The target was an ApaG domain-containing protein from Alphaproteobacteria.

Target sequence: MYCNDDFATERDNGIVISVYNELLNEKAVGDEFCWGYYLRIENNSPDKISLLGRKISITDVKGRQVSVASEGFGGELPELEPGEVFEFEDYATSKASAVLCGSCKIANDRHEIKDIRLPVLSLIANDNGRVLN

Starting antibody Fv, numbered sequentially along each chain: VH: DVQLQESGPSLVKPSQTLSLTCSVTGDSLSIKGWSWIRKFPGNRLEYMGYVDDRDNTKYNPSLKSRISITRDTSKNQYYLDLNSVTTEDTATYYCANDSRNYWGQGTLVTVSA VL: DIVLTQSPATLSVTPGNSVSLSCRASQSISLILHWYQQKSHESPRLLIKYATSRESGIPSRFSGSGSGTDFTLSINSVETEDFGMYFCQQYWDGSITFGGGTKLEIK

Predicted structure:
Amino acid sequence: MYCNDDFATERDNGIVISVYNELLNEKAVGDEFCWGYYLRIENNSPDKISLLGRKISITDVKGRQVSVASEGFGGELPELEPGEVFEFEDYATSKASAVLCGSCKIANDRHEIKDIRLPVLSLIANDNGRVLN
Amino acid sequence: DVQLQESGPSLVKPSQTLSLTCSVTGDSLSIKGWSWIRKFPGNRLEYMGYVDDRDNTKYNPSLKSRISITRDTSKNQYYLDLNSVTTEDTATYYCANDSRNYWGQGTLVTVSA
Amino acid sequence: DIVLTQSPATLSVTPGNSVSLSCRASQSISLILHWYQQKSHESPRLLIKYATSRESGIPSRFSGSGSGTDFTLSINSVETEDFGMYFCQQYWDGSITFGGGTKLEIK
């Protein structure tokens, strides 16, 4: 269920990617904050797709950047028929508030390879993982 | 079951057009497109091109000026036309579905005067 | 153009032993590599897609590994029906090309 929760969504040619996050520790542990992030990929295209992996960049407020490319999702290459959804949870760490961005690489059954941009995700390091207003 | 079968001439003269037909039988609803691949003497495979279920085509650049791949959905048939052949076009020609898990048996075409 | 180099060209093995076949790409192709088997007088058969995913109906003794530029097809405990040609194939750059093949033959 993804109505009005704090999540970001990107759409590309019938592929819908949604992501949200939650700060998991109120204070830094070993100089690091940790967020869980939840990725939901929905295939609304007419073609079967294979999820080949993702590339994630985390850039903090001081400009420190870490980039990671992962092949597959949890050691698997999920296949999504039209209308199917894949959900995946992972973790991100940073010494300060940061921005998570990246892409998901997919192939369809027409020999097309596409990079689908992930929604830009703000990773906020405060008492409840949100910017207090 | 899906079955693919190539048909056409086994001997073609240089400078002529090689025309082959792929006939598809069985349950083919999941197939999104069809490819032509050839195997030369010496066991080298060359992907020639495909046509998909929306009539989009993609051809090997080395053949792009000479190749045409078309289909007739009412007959469940797919066609290869290769123009201006030479003896170097002598090969076994296969049709296969886009995922290449179904292949025809292959047909040897010799180009010779 | 992306070139796939398969080695060795010929591999002789006694049934029951295990083998590894190599395919190397001239540039990174991520996981966009498929493996095919072709026995004498038969059409090619898809074995492995996307470097590691075994096609339905393919025995578990076949496995694929690698990414980027170096890929391996492994056959554990080769059986007599496994002899024949093995090809790798890529479509990373939009062109579809095959490797030159490895012949697996009885020792």
């Amino acid at each position: 269920m993804y109505c009005n929760d704090d999540f970001a969504t990107e759409r590309d040619n019938g592929i819908v990617i949604s992501v949200y996050n939650e700060l998991l520790n109120e204070k830094a542990v070993g100089d690091e904050f940790c967020w869980g992030y939840y990725l939901r990929i929905e295939n609304n295209s007419p073609d079967k797709i294979s999820l080949l992996g993702r590339k994630i960049s985390i850039t903090d407020v001081k400009g420190r950047q870490v980039s990671v490319a992962s092949e597959g999702f949890g050691g698997e290459l999920p296949e999504l028929e039209p209308g199917e959804v894949f959900e995946f949870e992972d973790y991100a760490t940073s010494k300060a508030s940061a921005v998570l961005c990246g892409s998901c690489k997919i192939a369809n059954d027409r020999h097309e390879i596409k990079d689908i941009r992930l929604p830009v995700l703000s990773l906020i390091a405060n008492d409840n993982g949100r910017v207090l207003n | 079951d899906v079955q693919l079968q190539e048909s056409g001439p086994s001997l073609v003269k240089p400078s002529q057009t090689l025309s082959l037909t792929c006939s598809v039988t069985g349950d083919s609803l999941s197939i999104k497109g069809w490819s032509w691949i050839r195997k030369f003497p010496g066991n080298r495979l060359e992907y020639m091109g495909y046509v998909d279920d929306r009539d989009n085509t993609k051809y090997n650049p080395s053949l792009k000026s000479r190749i045409s791949i078309t289909r007739d959905t009412s007959k469940n048939q797919y066609y290869l036309d290769l123009n201006s052949v030479t003896t170097e076009d002598t090969a076994t020609y296969y049709c296969a579905n886009d995922s290449r898990n179904y292949w025809g048996q292959g047909t040897l075409v010799t180009v010779s005067a | 153009d992306i070139v796939l180099t398969q080695s060795p060209a010929t591999l002789s093995v006694t049934p029951g032993n295990s083998v590894s076949l190599s395919c190397r790409a001239s540039q990174s192709i991520s996981l966009i590599l498929h493996w095919y088997q072709q026995k004498s007088h038969e059409s090619p058969r898809l074995l492995i897609k996307y470097a590691t995913s075994r096609e339905s109906g393919i025995p578990s003794r076949f496995s694929g590994s690698g990414s980027g530029t170096d890929f391996t097809l492994s056959i554990n405990s080769v059986e007599t029906e496994d002899f024949g040609m093995y090809f790798c194939q890529q479509y990373w750059d939009g062109s579809i090309t095959f490797g030159g093949g490895t012949k697996l033959e009885i020792k």

All structures and effects on binding here were computed, not measured.

Step 1, heavy-chain p.Lys32Asn/p.Asp52Glu, gave a far poorer predicted binder than the starting sequence. Asp52 in CDR-H2 had formed a salt bridge with target Arg110, while Lys32 in CDR-H1 had no consistent partner. The variant could not be placed reliably on the target. The longer glutamate may have suited the bridge badly, but neither mutation was isolated.

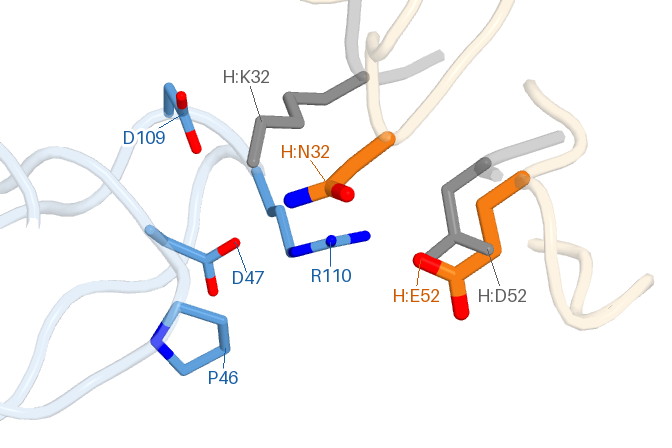
Heavy-chain p.Lys32Asn/p.Asp52Glu overlaid on the parent pose near target Asp47 and Arg110, with old side chains gray, new ones orange and target residues blue. These views use one predicted model apiece and draw its polar contacts as dashes; the text counts only contacts that most of the models share.

Step 2, light-chain p.Ser30Arg/p.Tyr91Phe, was predicted to be strongly deleterious. In the parent sequence, Ser30 in CDR-L1 grazed target Lys105, and Tyr91 in CDR-L3 rested against target His111 and Ile113. An arginine near Lys105 could have caused repulsion, though the model produced no dependable complex in which to check this.

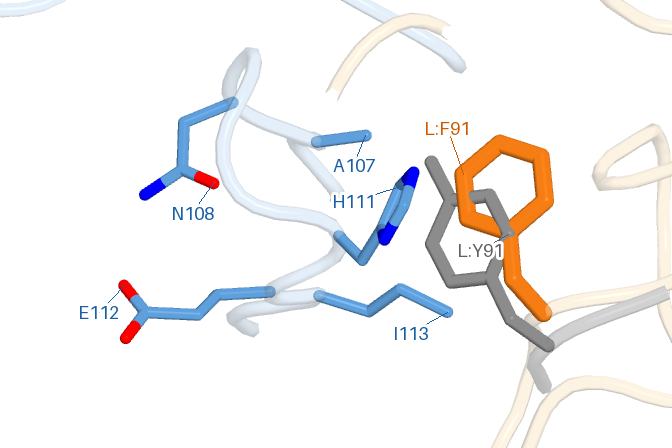
Light-chain p.Tyr91Phe overlaid on the parent pose near target His111 and Ile113.

Step 3, light-chain p.Thr52Arg, was expected to help and became the parent sequence. The CDR-L2 threonine had only brushed target Leu77, whereas arginine formed a salt bridge with target Glu71. Its length and positive charge probably let it engage an acid that threonine could not reach.

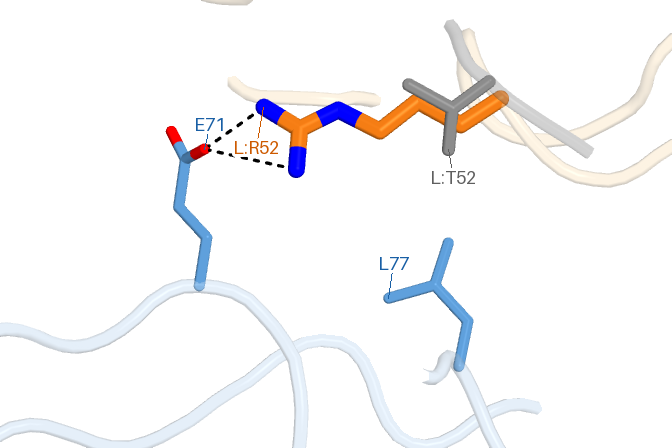
Light-chain p.Thr52Arg with target Glu71 and Leu77.

In step 4, heavy-chain p.Asp52Glu / light-chain p.Tyr50His was far inferior by the score. The mutations altered both the aspartate paired with target Arg110 and the CDR-L2 ring lying against target Ser50, Leu52 and Ala107. Histidine, being smaller and more polar, might have covered that patch poorly, but no trustworthy binding arrangement emerged.

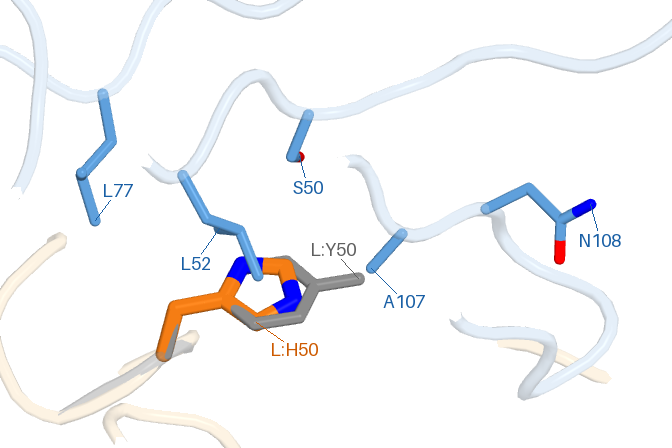
Light-chain p.Tyr50His overlaid on the parent pose near target Ser50, Leu52 and Ala107.

Step 5, heavy-chain p.Gly33Leu / light-chain p.Leu31Ile, gave a far better predicted binder, and both mutations were kept. In CDR-H1, where glycine had made no lasting contact, leucine packed against target Arg110 and His111. Light-chain residue 31 stayed on target Leu77 and traded Glu71 for Leu52, a more natural partner for a hydrocarbon side chain. Heavy-chain Lys32 also gained a salt bridge to target Asp47 and a hydrogen bond to the Pro46 backbone. Together these gains apparently outweighed its new proximity to the positive Arg110 and the loss of some CDR-H3 hydrogen bonds.

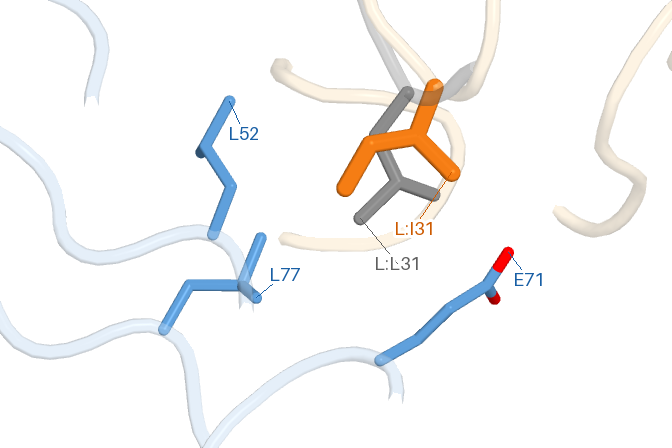
Light-chain p.Leu31Ile with target Leu52, Glu71 and Leu77.

Step 6, heavy-chain p.Ser99Asp / light-chain p.Tyr50Ser, was expected to hurt badly. In CDR-H3, aspartate lost serine's hydrogen bond to target His111 and sat against another acid, target Asp109. Light-chain Ser50 merely skimmed target Leu52 and Leu77, where tyrosine had covered both along with Ser50 and Ala107. Either loss could have mattered.

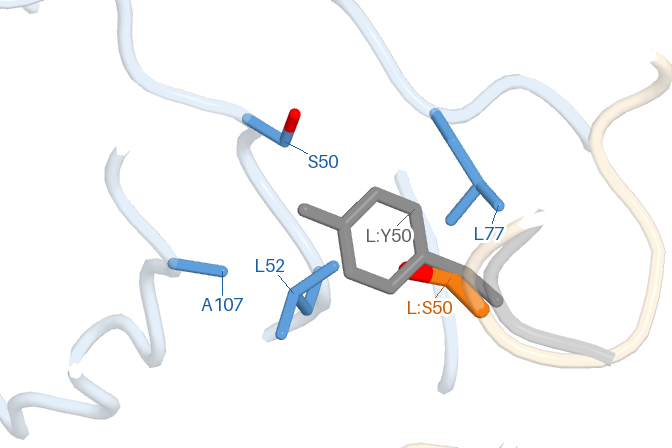
Light-chain p.Tyr50Ser with target Ser50, Leu52, Leu77 and Ala107.

Heavy-chain p.Ser99Gly/p.Asn101Lys, in step 7, made a poorer predicted binder. Glycine gave up the contacts with target Asp109 and His111, and residue 101 had no regular partner before or after. Between them, heavy-chain Arg100 exchanged its salt bridge to target Glu81 for a hydrogen bond to His111, suggesting that the loop had rearranged.

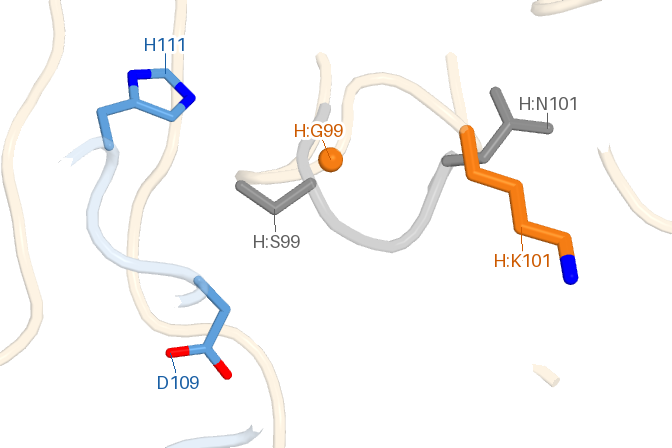
Heavy-chain p.Ser99Gly/p.Asn101Lys with target Asp109 and His111.

Step 8, heavy-chain p.Asp53Val / light-chain p.Tyr50Glu, was predicted to be highly deleterious. The antibody docked differently: Val53 in CDR-H2 touched target Tyr91 where aspartate had bridged to Arg110, and Glu50 paired with target Lys105 and lay against Ile113. Removing a salt bridge while bringing charge to a largely nonpolar patch plausibly disfavored the original arrangement.

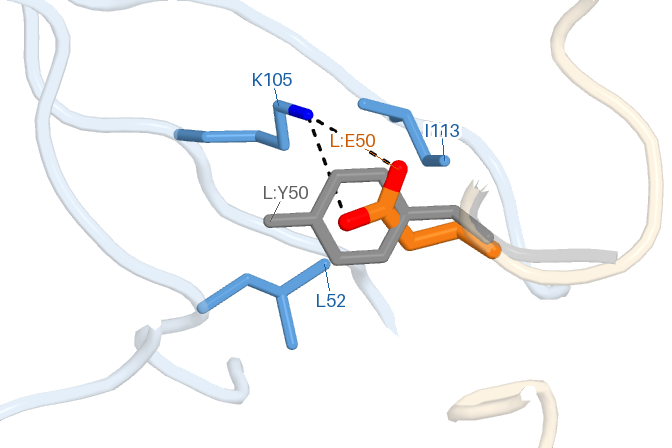
Light-chain p.Tyr50Glu near target Leu52, Lys105 and Ile113, with the parent overlaid on the variant's pose.

In step 9, light-chain p.Ile31Tyr was inferior by the score. Tyrosine left target Leu52 and Leu77 to lie against Glu71, which lost its packing with light-chain Arg52 and its hydrogen bond from light-chain framework Ser67. The ring seemed too bulky for the spot that isoleucine had filled.

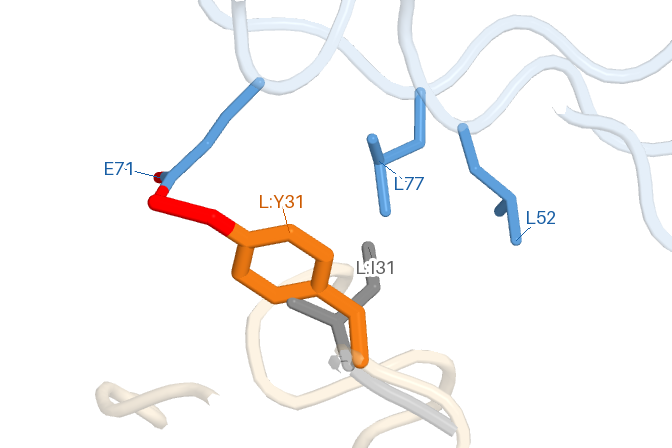
Light-chain p.Ile31Tyr with target Leu52, Glu71 and Leu77.

Step 10, heavy-chain p.Leu33Lys, produced a much poorer predicted binder. Lysine kept none of leucine's packing against target Arg110 and His111, and neighboring heavy-chain Lys32 let go of target Pro46 and Asp47. Repulsion from adding another positive charge near Arg110 was a likely cause.

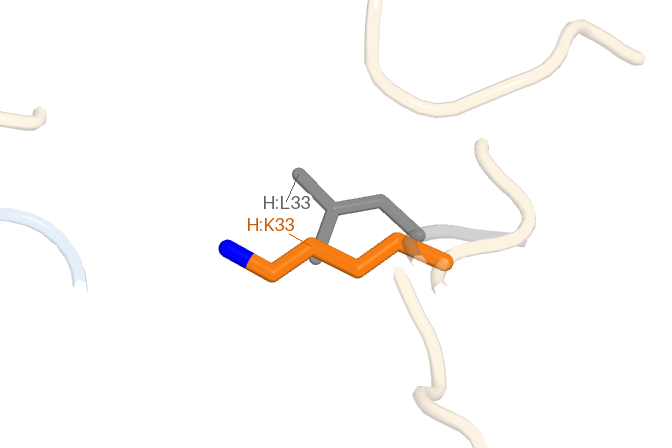
Heavy-chain p.Leu33Lys, with the parent overlaid on the variant's pose.

Light-chain p.Arg52Tyr, in step 11, was expected to hurt greatly. In the parent sequence, arginine lay along target Glu71 and hydrogen-bonded to its backbone. Tyrosine found no stable partner, and the antibody shifted. Like the original threonine, it presumably lacked the flexible reach and charge suited to this site.

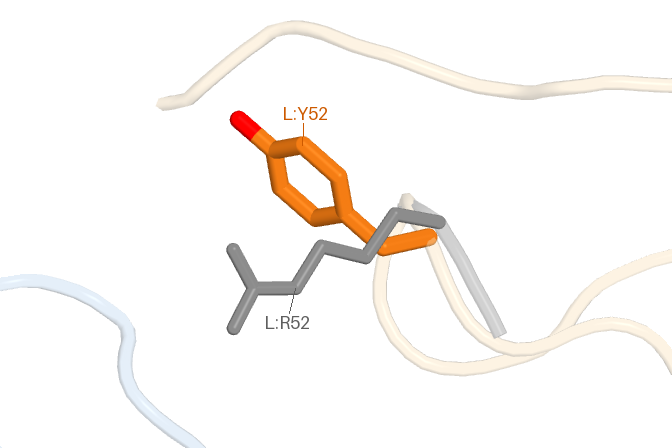
Light-chain p.Arg52Tyr, with the parent overlaid on the variant's pose.

Step 12, heavy-chain p.Leu33Gln/p.Arg54Asp, was far inferior by the score. Glutamine still packed against target Arg110 and added hydrogen bonds to its backbone and to His111. In CDR-H2, replacing Arg54 removed a positive charge near Arg110, though aspartate found no partner. These favorable-looking contacts did not explain the result; the cost of burying a polar amide was one possibility.

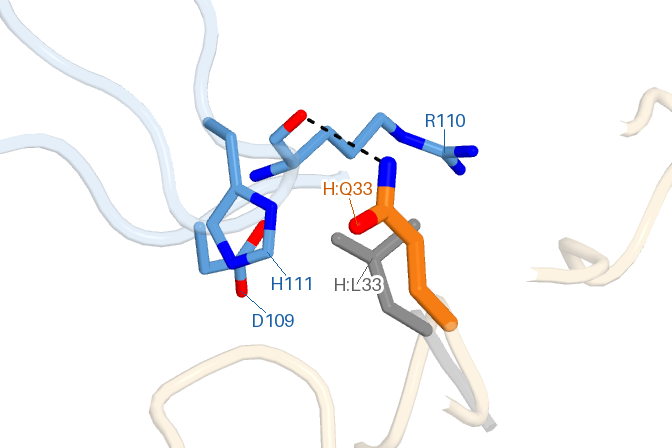
Heavy-chain p.Leu33Gln with target Asp109, Arg110 and His111.

In step 13, light-chain p.Tyr50Met was predicted to be deleterious. Methionine held on to target Leu52 and Leu77 but missed Ser50 and Ala107, and light-chain Trp92 came away from target Ile113. This suggested that the patch needed the breadth of tyrosine's ring as well as hydrophobicity.

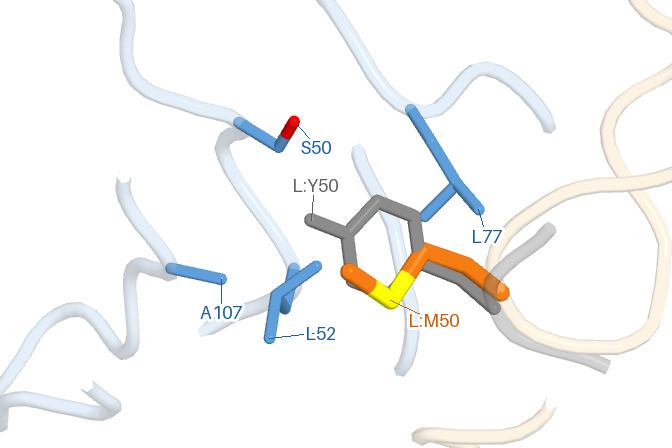
Light-chain p.Tyr50Met with target Ser50, Leu52, Leu77 and Ala107.

Step 14, light-chain p.Ser53Lys/p.Tyr91Phe, was predicted to be beneficial, and both mutations entered the parent sequence. Ser53 in CDR-L2 had scarcely reached target Leu77; lysine hydrogen-bonded to its backbone and packed against it and the acidic Glu79. Phe91 retained tyrosine's contacts with target His111 and Ile113, so the hydroxyl looked dispensable. Some packing elsewhere lapsed, including heavy-chain Leu33 on His111, and light-chain Glu55 came near the similarly charged Glu79. Lysine made the new favorable contacts, but neither mutation was tested alone.

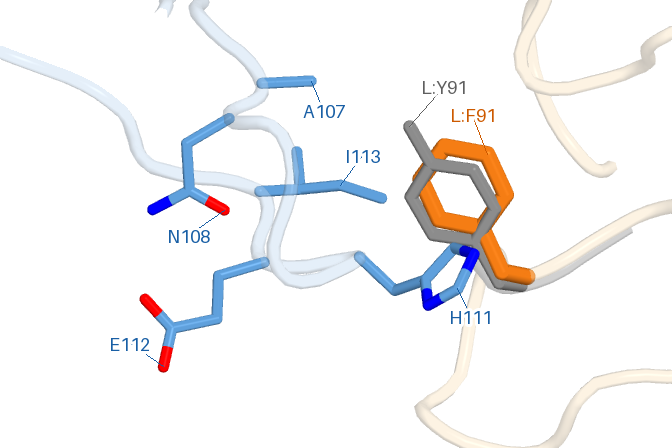
Light-chain p.Tyr91Phe with target Ala107, His111 and Ile113.

Step 15, heavy-chain p.Ser99Asn/p.Arg100Phe, gave a poorer predicted binder. Asparagine stayed against target Asp109 but lost the hydrogen bond to His111. Phenylalanine settled on His111, giving up arginine's salt bridges with target Glu81 and Asp109. Those losses probably outweighed any relief from removing a positive charge beside target Lys48.

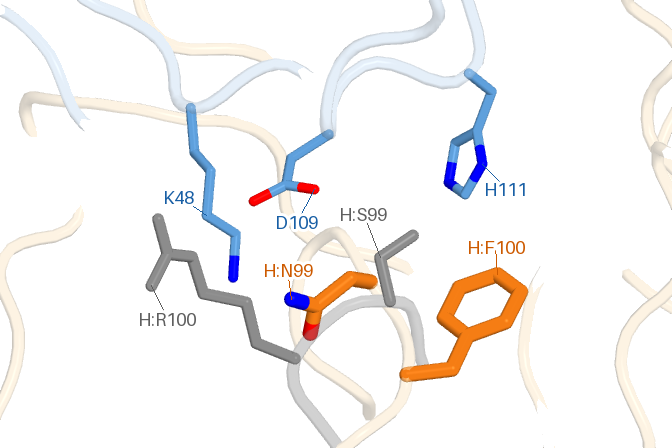
Heavy-chain p.Ser99Asn/p.Arg100Phe near target Lys48, Asp109 and His111, with the parent overlaid on the variant's pose.

The best design came from step 14 and was a far better predicted binder than the start, with a confidently modelled interface. It carried heavy-chain p.Gly33Leu and light-chain p.Leu31Ile/p.Thr52Arg/p.Ser53Lys/p.Tyr91Phe.

Final sequence: VH: DVQLQESGPSLVKPSQTLSLTCSVTGDSLSIKLWSWIRKFPGNRLEYMGYVDDRDNTKYNPSLKSRISITRDTSKNQYYLDLNSVTTEDTATYYCANDSRNYWGQGTLVTVSA VL: DIVLTQSPATLSVTPGNSVSLSCRASQSISIILHWYQQKSHESPRLLIKYARKRESGIPSRFSGSGSGTDFTLSINSVETEDFGMYFCQQFWDGSITFGGGTKLEIK

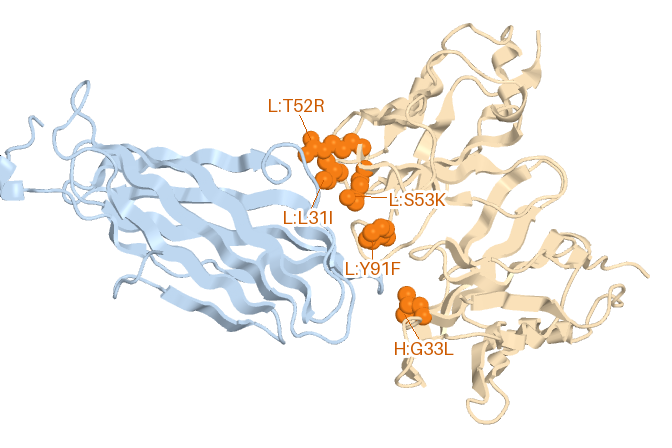
The whole final complex, with the target pale blue, the binder pale orange and side chains that differ from the start as orange spheres.

On the light chain, the predictions favored a compact aliphatic residue at 31 against target Leu52 and Leu77, tyrosine at 50 over target Ser50, Leu52 and Ala107, and an aromatic ring at 91 against target His111 and Ile113. They also favored long, positive side chains at 52 and 53, reaching the target backbone at Glu71 and Leu77.

On the heavy chain, they favored leucine at 33 and aspartate at 53 for target Arg110, lysine at 32 for target Asp47, serine at 99 to hydrogen-bond with target His111, and arginine at 100 for target Glu81 and Asp109. Apart from position 33, that evidence came from paired mutations and modelled contacts.

The predictions argued against tyrosine at light-chain 31 or 52, any tested replacement of light-chain Tyr50, charged or polar residues at heavy-chain 33, and giving up the polar contacts of heavy-chain Ser99 and Arg100.